# Tuning an antibody against a DUF2623 family protein

The target is a DUF2623 family protein from Burkholderiaceae: MTQRTNMATTLFEVGFQAGLDADEAPDAFDMSRYKQHYVLGFVVGRSIVESGQRASRMAGAAMAGELGARYSLPLDLLLVELEFSLEQKEKVRSSYEKITEGAKNG

The starting antibody Fv, numbered sequentially along each chain: VH: EVQLQQSGGELAKPGASVKMSCKSSGYAFTDFLSHWAKQAAGAGLEWIGYIYPMDGNTAYNAAFKGKATLAADKSSSTAYMAAAALTSEDSAVYYCARITPFTPSYWGQGTTLTVSS VL: DVLMTQAPLTLPVSLGDQASISCRSSQALSYGQYGSFVEWYLQKPGQSPALLIYKASNRASGVPDRFSGSGSGTDFTLKISRVEAEDLGVYYCFQNLVTPFTFGGGTKLEIK

All structures and outcomes here are computed, not measured, and real binding may differ.

## 1. What does heavy-chain Y52H do in CDR-H2?

The variant is predicted to bind more weakly than the starting design. Tyr52 rests against the target's Val14 and Tyr38, and the smaller, more polar histidine may cover them poorly. The variant has no reliable modelled pose to confirm this.

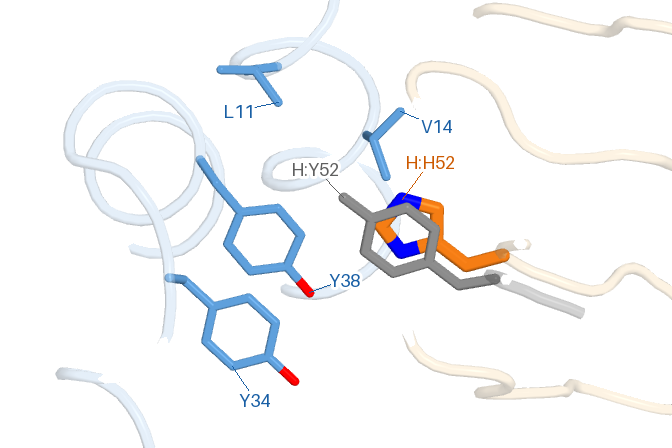
Heavy-chain Y52H near target Val14, Tyr34 and Tyr38, with the old side chain gray, the new one orange and target residues blue. The close-ups each come from a single predicted structure, whose polar contacts are dashed; a bond that most other predictions lack is treated as absent in the text.

## 2. How does heavy-chain D31Q fare in CDR-H1?

Predicted binding is about the same. Asp31 only grazes the target's Thr10 and Val14, while the longer glutamine reaches Met7. That contact apparently adds little, and the starting design remains the current lead.

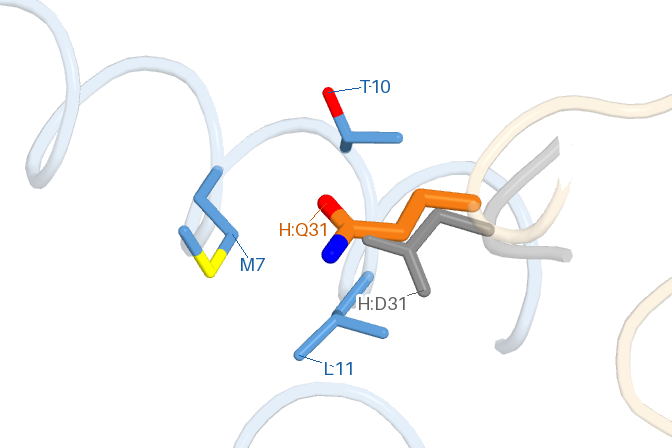
Heavy-chain D31Q beside target Met7, Thr10 and Leu11.

## 3. What comes of light-chain Q33K with V98F?

This pair is predicted to bind more tightly and becomes the current lead. In CDR-L1, Lys33 keeps glutamine's hydrogen bond to the target's Glu81 backbone, adding a salt bridge to Glu81 and a backbone hydrogen bond with Glu83. A positive charge plausibly suits this acidic patch. Neither valine nor phenylalanine at 98 touches the target steadily, but neighboring Leu97 gains contact with target Phe16, so either swap could contribute.

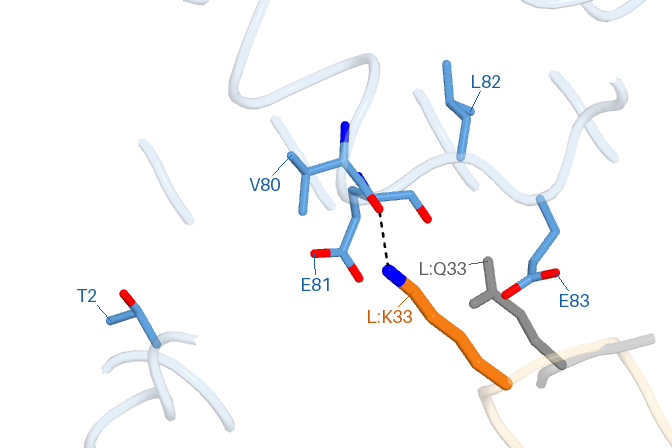
Light-chain Q33K among target Val80, Glu81, Leu82 and Glu83.

## 4. What about heavy-chain D55E with light-chain K33R?

Both swaps preserve charge, yet the variant is predicted to bind far more weakly. Arg33 retains lysine's contacts, whereas Glu55 in CDR-H2 leans on the target's Tyr34 without aspartate's hydrogen bond. Heavy-chain Tyr52 also loses target Tyr38, and light-chain Tyr34 loses its bond to Glu81. Glutamate may be too long here, though its effect cannot be separated from arginine's.

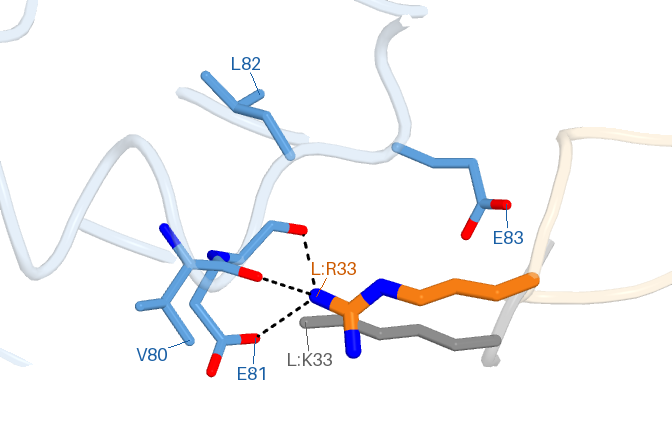
Light-chain K33R near target Val80, Glu81, Leu82 and Glu83.

## 5. How do heavy-chain F32K and light-chain K33Y combine?

Weaker binding is predicted. Heavy-chain Lys32 keeps phenylalanine's contact with target Thr10 and adds a salt bridge to Glu13. Light-chain Tyr33 lies against Glu83 and Phe84 but gives up lysine's polar contacts, and its neighbor Tyr34 lets go of target Phe12 and Glu81. These losses may outweigh the new charge pair.

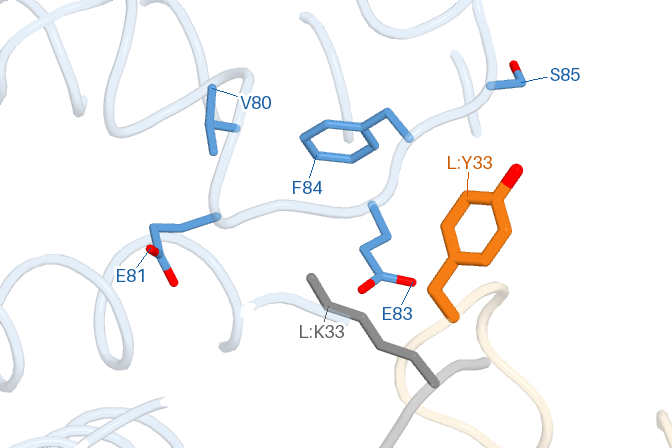
Light-chain K33Y near target Glu81, Glu83 and Phe84.

## 6. What does heavy-chain T100S do in CDR-H3?

The prediction hardly moves, and threonine stays. Ser100 hydrogen-bonds to the target's Glu13, which threonine only brushes, while heavy-chain Tyr52 loses contact with target Tyr38. The gain and loss may cancel.

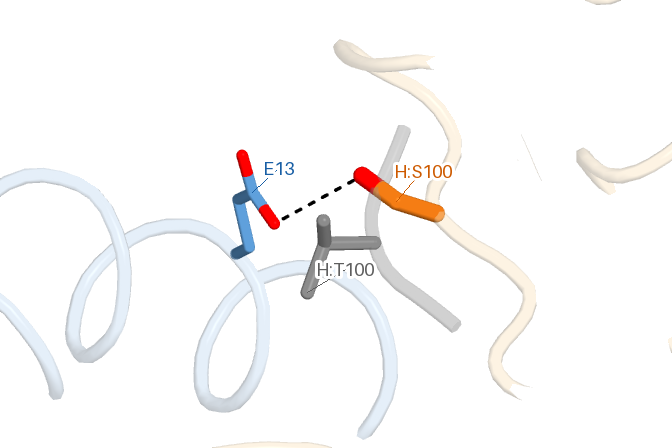
Heavy-chain T100S beside target Glu13.

## 7. How does heavy-chain Y50E fare in CDR-H2?

The variant is expected to bind more weakly. Tyr50 lies against the target's Gln17 and hydrogen-bonds to Asp21. Glutamate gives up both and brings a negative charge close to Asp21, which probably repels it. Light-chain Lys33 also loses its salt bridge.

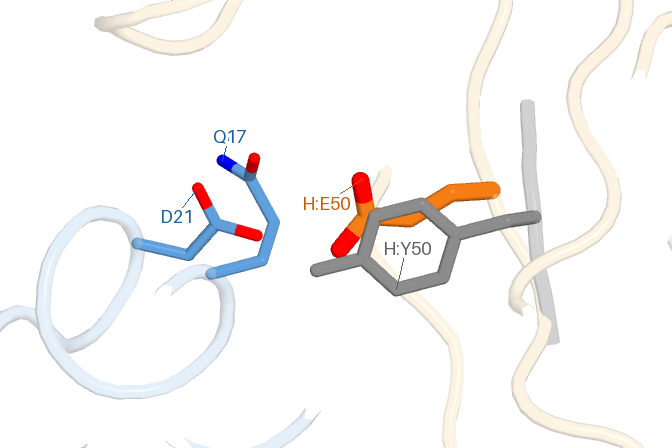
Heavy-chain Y50E facing target Gln17 and Asp21.

## 8. What comes of heavy-chain D55L with light-chain F101S?

Together they are predicted to bind far more weakly. Leucine cannot make Asp55's hydrogen bond to target Tyr34, and serine lacks the ring that Phe101 in CDR-L3 sets against Gln17. Either could matter, and the pose is too uncertain to show new contacts.

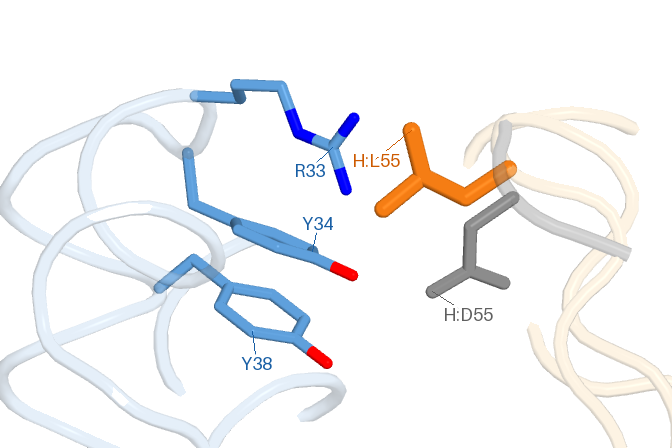
Heavy-chain D55L near target Arg33, Tyr34 and Tyr38.

## 9. What does heavy-chain M54F do in CDR-H2?

Tighter binding is predicted, making this the current lead. Methionine touches the target's Tyr34, whereas phenylalanine lies against both Tyr34 and Arg33. A broad, rigid ring likely fits these flat side chains better than a flexible chain does.

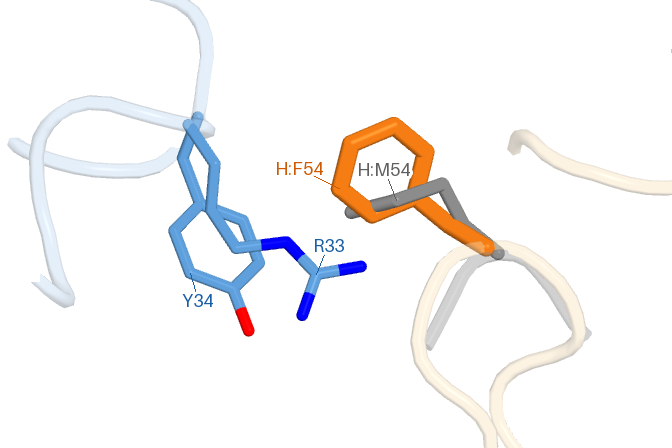
Heavy-chain M54F beside target Arg33 and Tyr34.

## 10. How does light-chain F101S fare alone?

It is predicted to bind more weakly than the current lead. Serine has no steady hold on the target where phenylalanine covers Gln17, and light-chain Thr99 stops packing against Asp21. Heavy-chain Thr100 gains a hydrogen bond to Glu13, apparently too little to compensate. This swap probably accounts for part of the decline in variant 8.

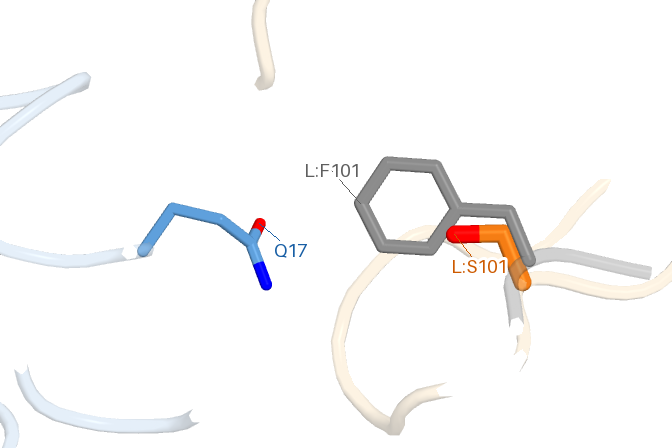
Light-chain F101S facing target Gln17.

## 11. What about light-chain Y34T with T99V?

The model predicts weaker binding. Thr34 hydrogen-bonds to target Glu83 but abandons tyrosine's packing on Phe12 and Val44 and its bond to Glu81, which neighboring Lys33 also releases. Val99 still touches Asp21, without threonine's hydrogen bond. Lost nonpolar contact is a plausible cause, though this pair cannot establish it.

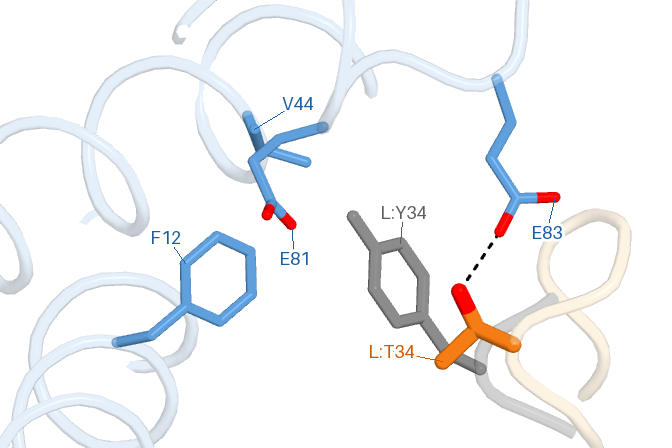
Light-chain Y34T near target Phe12, Val44, Glu81 and Glu83.

## 12. How do heavy-chain L33F and D55I combine?

The variant is predicted to bind far more weakly, and its pose is unreliable. Leu33 in CDR-H1 sits against target Val14 and Gln17, where a ring might crowd, and isoleucine cannot make Asp55's hydrogen bond to Tyr34. Each Asp55 replacement accompanies a large predicted drop, but always alongside another swap.

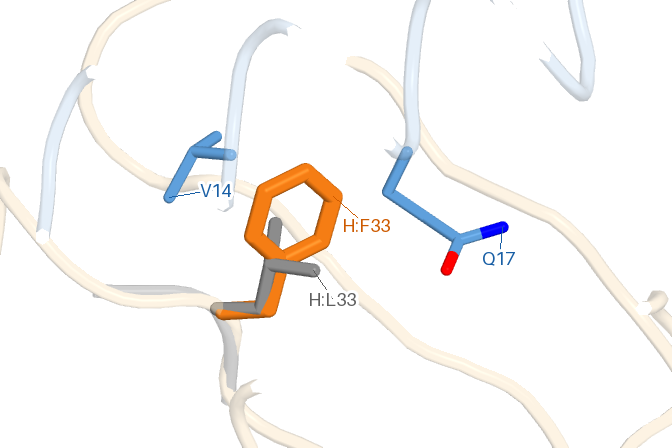
Heavy-chain L33F near target Val14 and Gln17, with the variant laid onto the earlier design's pose.

## 13. What comes of light-chain Y31W with K33R?

This pair is expected to bind more weakly. Trp31 keeps tyrosine's contact with target Ile48 but loses its hydrogen bond to Arg57. Arg33 forms salt bridges with Glu81 and Glu83, while losing lysine's packing and backbone bond at Glu83. Either swap may be responsible, and extra charge pairing evidently guarantees nothing.

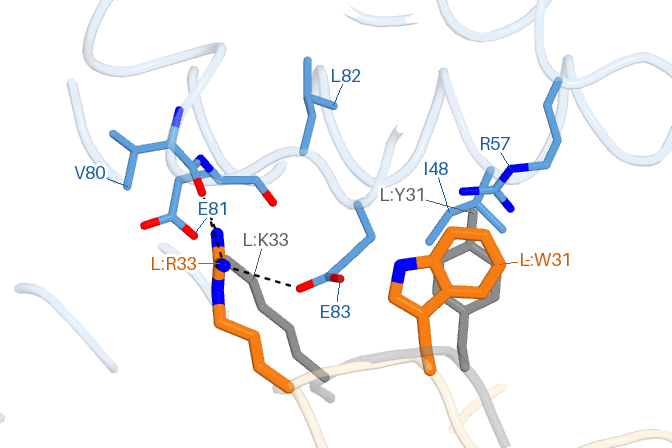
Light-chain Y31W and K33R near target Ile48, Arg57, Glu81 and Glu83.

## 14. What does light-chain Y34L do in CDR-L1?

The variant is predicted to bind more tightly and takes over as the current lead. Leucine keeps tyrosine's contact with target Phe12 and trades Val44 and the Glu81 hydrogen bond for Phe16. Light-chain Leu97 gains a backbone hydrogen bond with Gln17, while Lys33 shifts its backbone partner from Glu81 to Val80 and loses its salt bridge. Leucine probably nestles against the target's phenylalanines in a way that the short, polar threonine cannot.

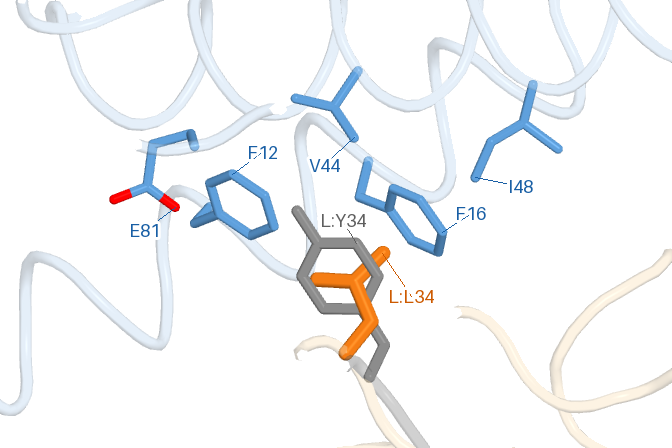
Light-chain Y34L among target Phe12, Phe16, Val44, Ile48 and Glu81.

## 15. How does light-chain F101Y fare?

The predicted result is weaker binding. Tyrosine keeps the ring contact with target Gln17 and adds a hydrogen bond to it, but light-chain Leu97 loses its backbone bond to the same residue. The hydroxyl may displace a better interaction. Given the serine result too, plain phenylalanine seems to suit this spot.

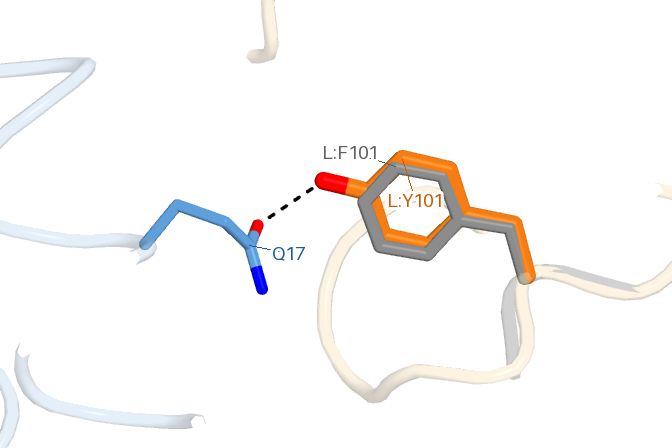
Light-chain F101Y facing target Gln17.

## 16. What about heavy-chain F32H with P101K?

Predicted to bind more tightly, this variant becomes the current lead. His32 keeps phenylalanine's packing on target Thr10 and adds a hydrogen bond. In CDR-H3, Pro101 touches only Glu13, whereas lysine stretches along Glu13, Phe16 and Gln17 and hydrogen-bonds to Gln17. Unlike proline, it has a backbone NH, which may explain why it takes over the backbone bond to Glu13 from heavy-chain Phe102. Neither swap is tested alone.

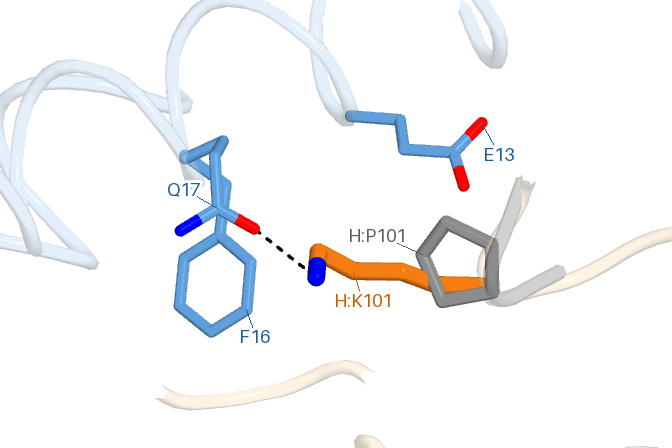
Heavy-chain P101K along target Glu13, Phe16 and Gln17.

## 17. How do heavy-chain H32N and light-chain L34M combine?

Binding is predicted to stay about level, so neither swap is kept. Asn32 loses histidine's hydrogen bond and only skims target Thr10 and Val14. Met34 covers Phe12 and Phe16 as leucine does, and heavy-chain Phe102 regains its backbone bond to Glu13. Both positions may be tolerant, or the effects may offset each other.

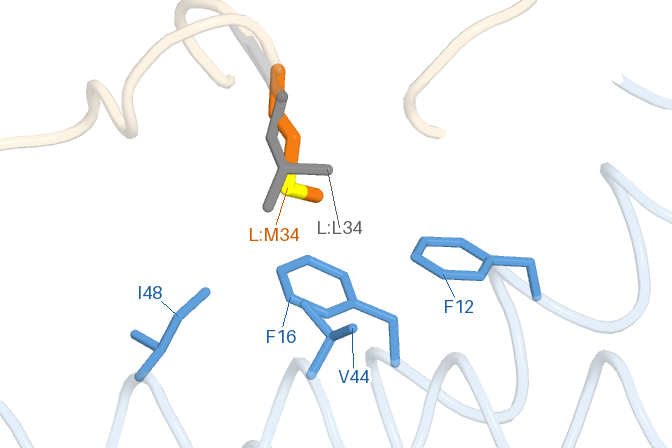
Light-chain L34M near target Phe12, Phe16, Val44 and Ile48.

## 18. What does light-chain T99V do alone?

Predicted binding is essentially unchanged, and threonine stays. The similarly shaped valine still rests on target Asp21 without the hydrogen bond, so that bond seems dispensable. This points to Y34T as the likelier cause of the decline in variant 11.

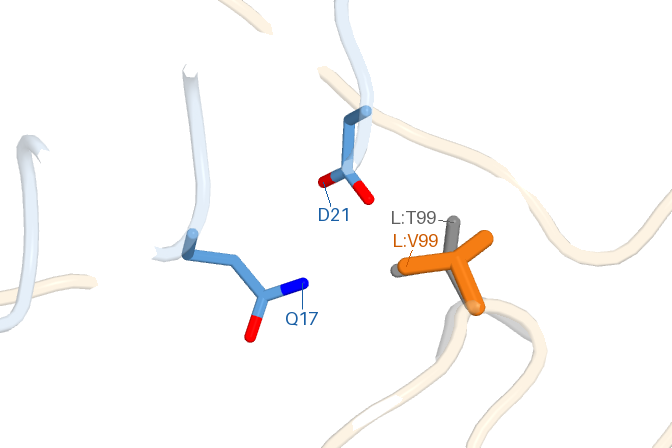
Light-chain T99V beside target Gln17 and Asp21.

## What does this target want from a binder?

The best design is variant 16, carrying heavy-chain F32H, M54F and P101K and light-chain Q33K, Y34L and V98F. It has a confidently modelled interface and is predicted to bind far more tightly than the start.

Its sequence is: VH: EVQLQQSGGELAKPGASVKMSCKSSGYAFTDHLSHWAKQAAGAGLEWIGYIYPFDGNTAYNAAFKGKATLAADKSSSTAYMAAAALTSEDSAVYYCARITKFTPSYWGQGTTLTVSS VL: DVLMTQAPLTLPVSLGDQASISCRSSQALSYGKLGSFVEWYLQKPGQSPALLIYKASNRASGVPDRFSGSGSGTDFTLKISRVEAEDLGVYYCFQNLFTPFTFGGGTKLEIK

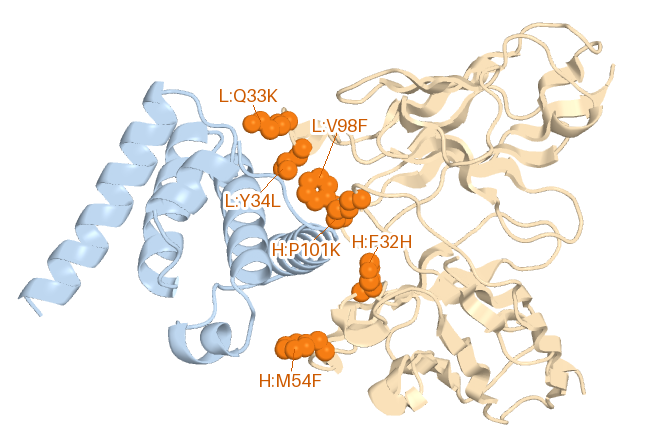
The final complex, with the target pale blue, the binder pale orange and the changed side chains as orange spheres.

The predictions favor close coverage of the target's helical stretch from Thr10 to Asp21. Its Phe12 and Phe16 suit leucine, or perhaps methionine, at light-chain 34, supported by light-chain Phe37 and Leu97 and heavy-chain Phe102. Around target Gln17 and Asp21, they favor phenylalanine at light-chain 101 and tyrosine at heavy-chain 50, with heavy-chain Leu33 alongside. Heavy-chain Lys101 and His32 are favored as a pair that combines packing with hydrogen bonds.

Near the target's Tyr34 loop and Tyr38, the predictions favor large rings at heavy-chain 52 and 54 and, less certainly, aspartate at 55. On the light chain, Tyr31 against target Ile48 and Lys33 against the Glu83 loop appear worth keeping, although the Lys33 salt bridge is absent from the final interface. Heavy-chain 31 and 100 and light-chain 99 tolerate the modest swaps tried.

The predictions disfavor a negative charge facing target Asp21, histidine at heavy-chain 52, and either shrinking light-chain Phe101 or giving it a hydroxyl. A new hydrogen bond or salt bridge is best judged by what the neighboring residues lose in exchange.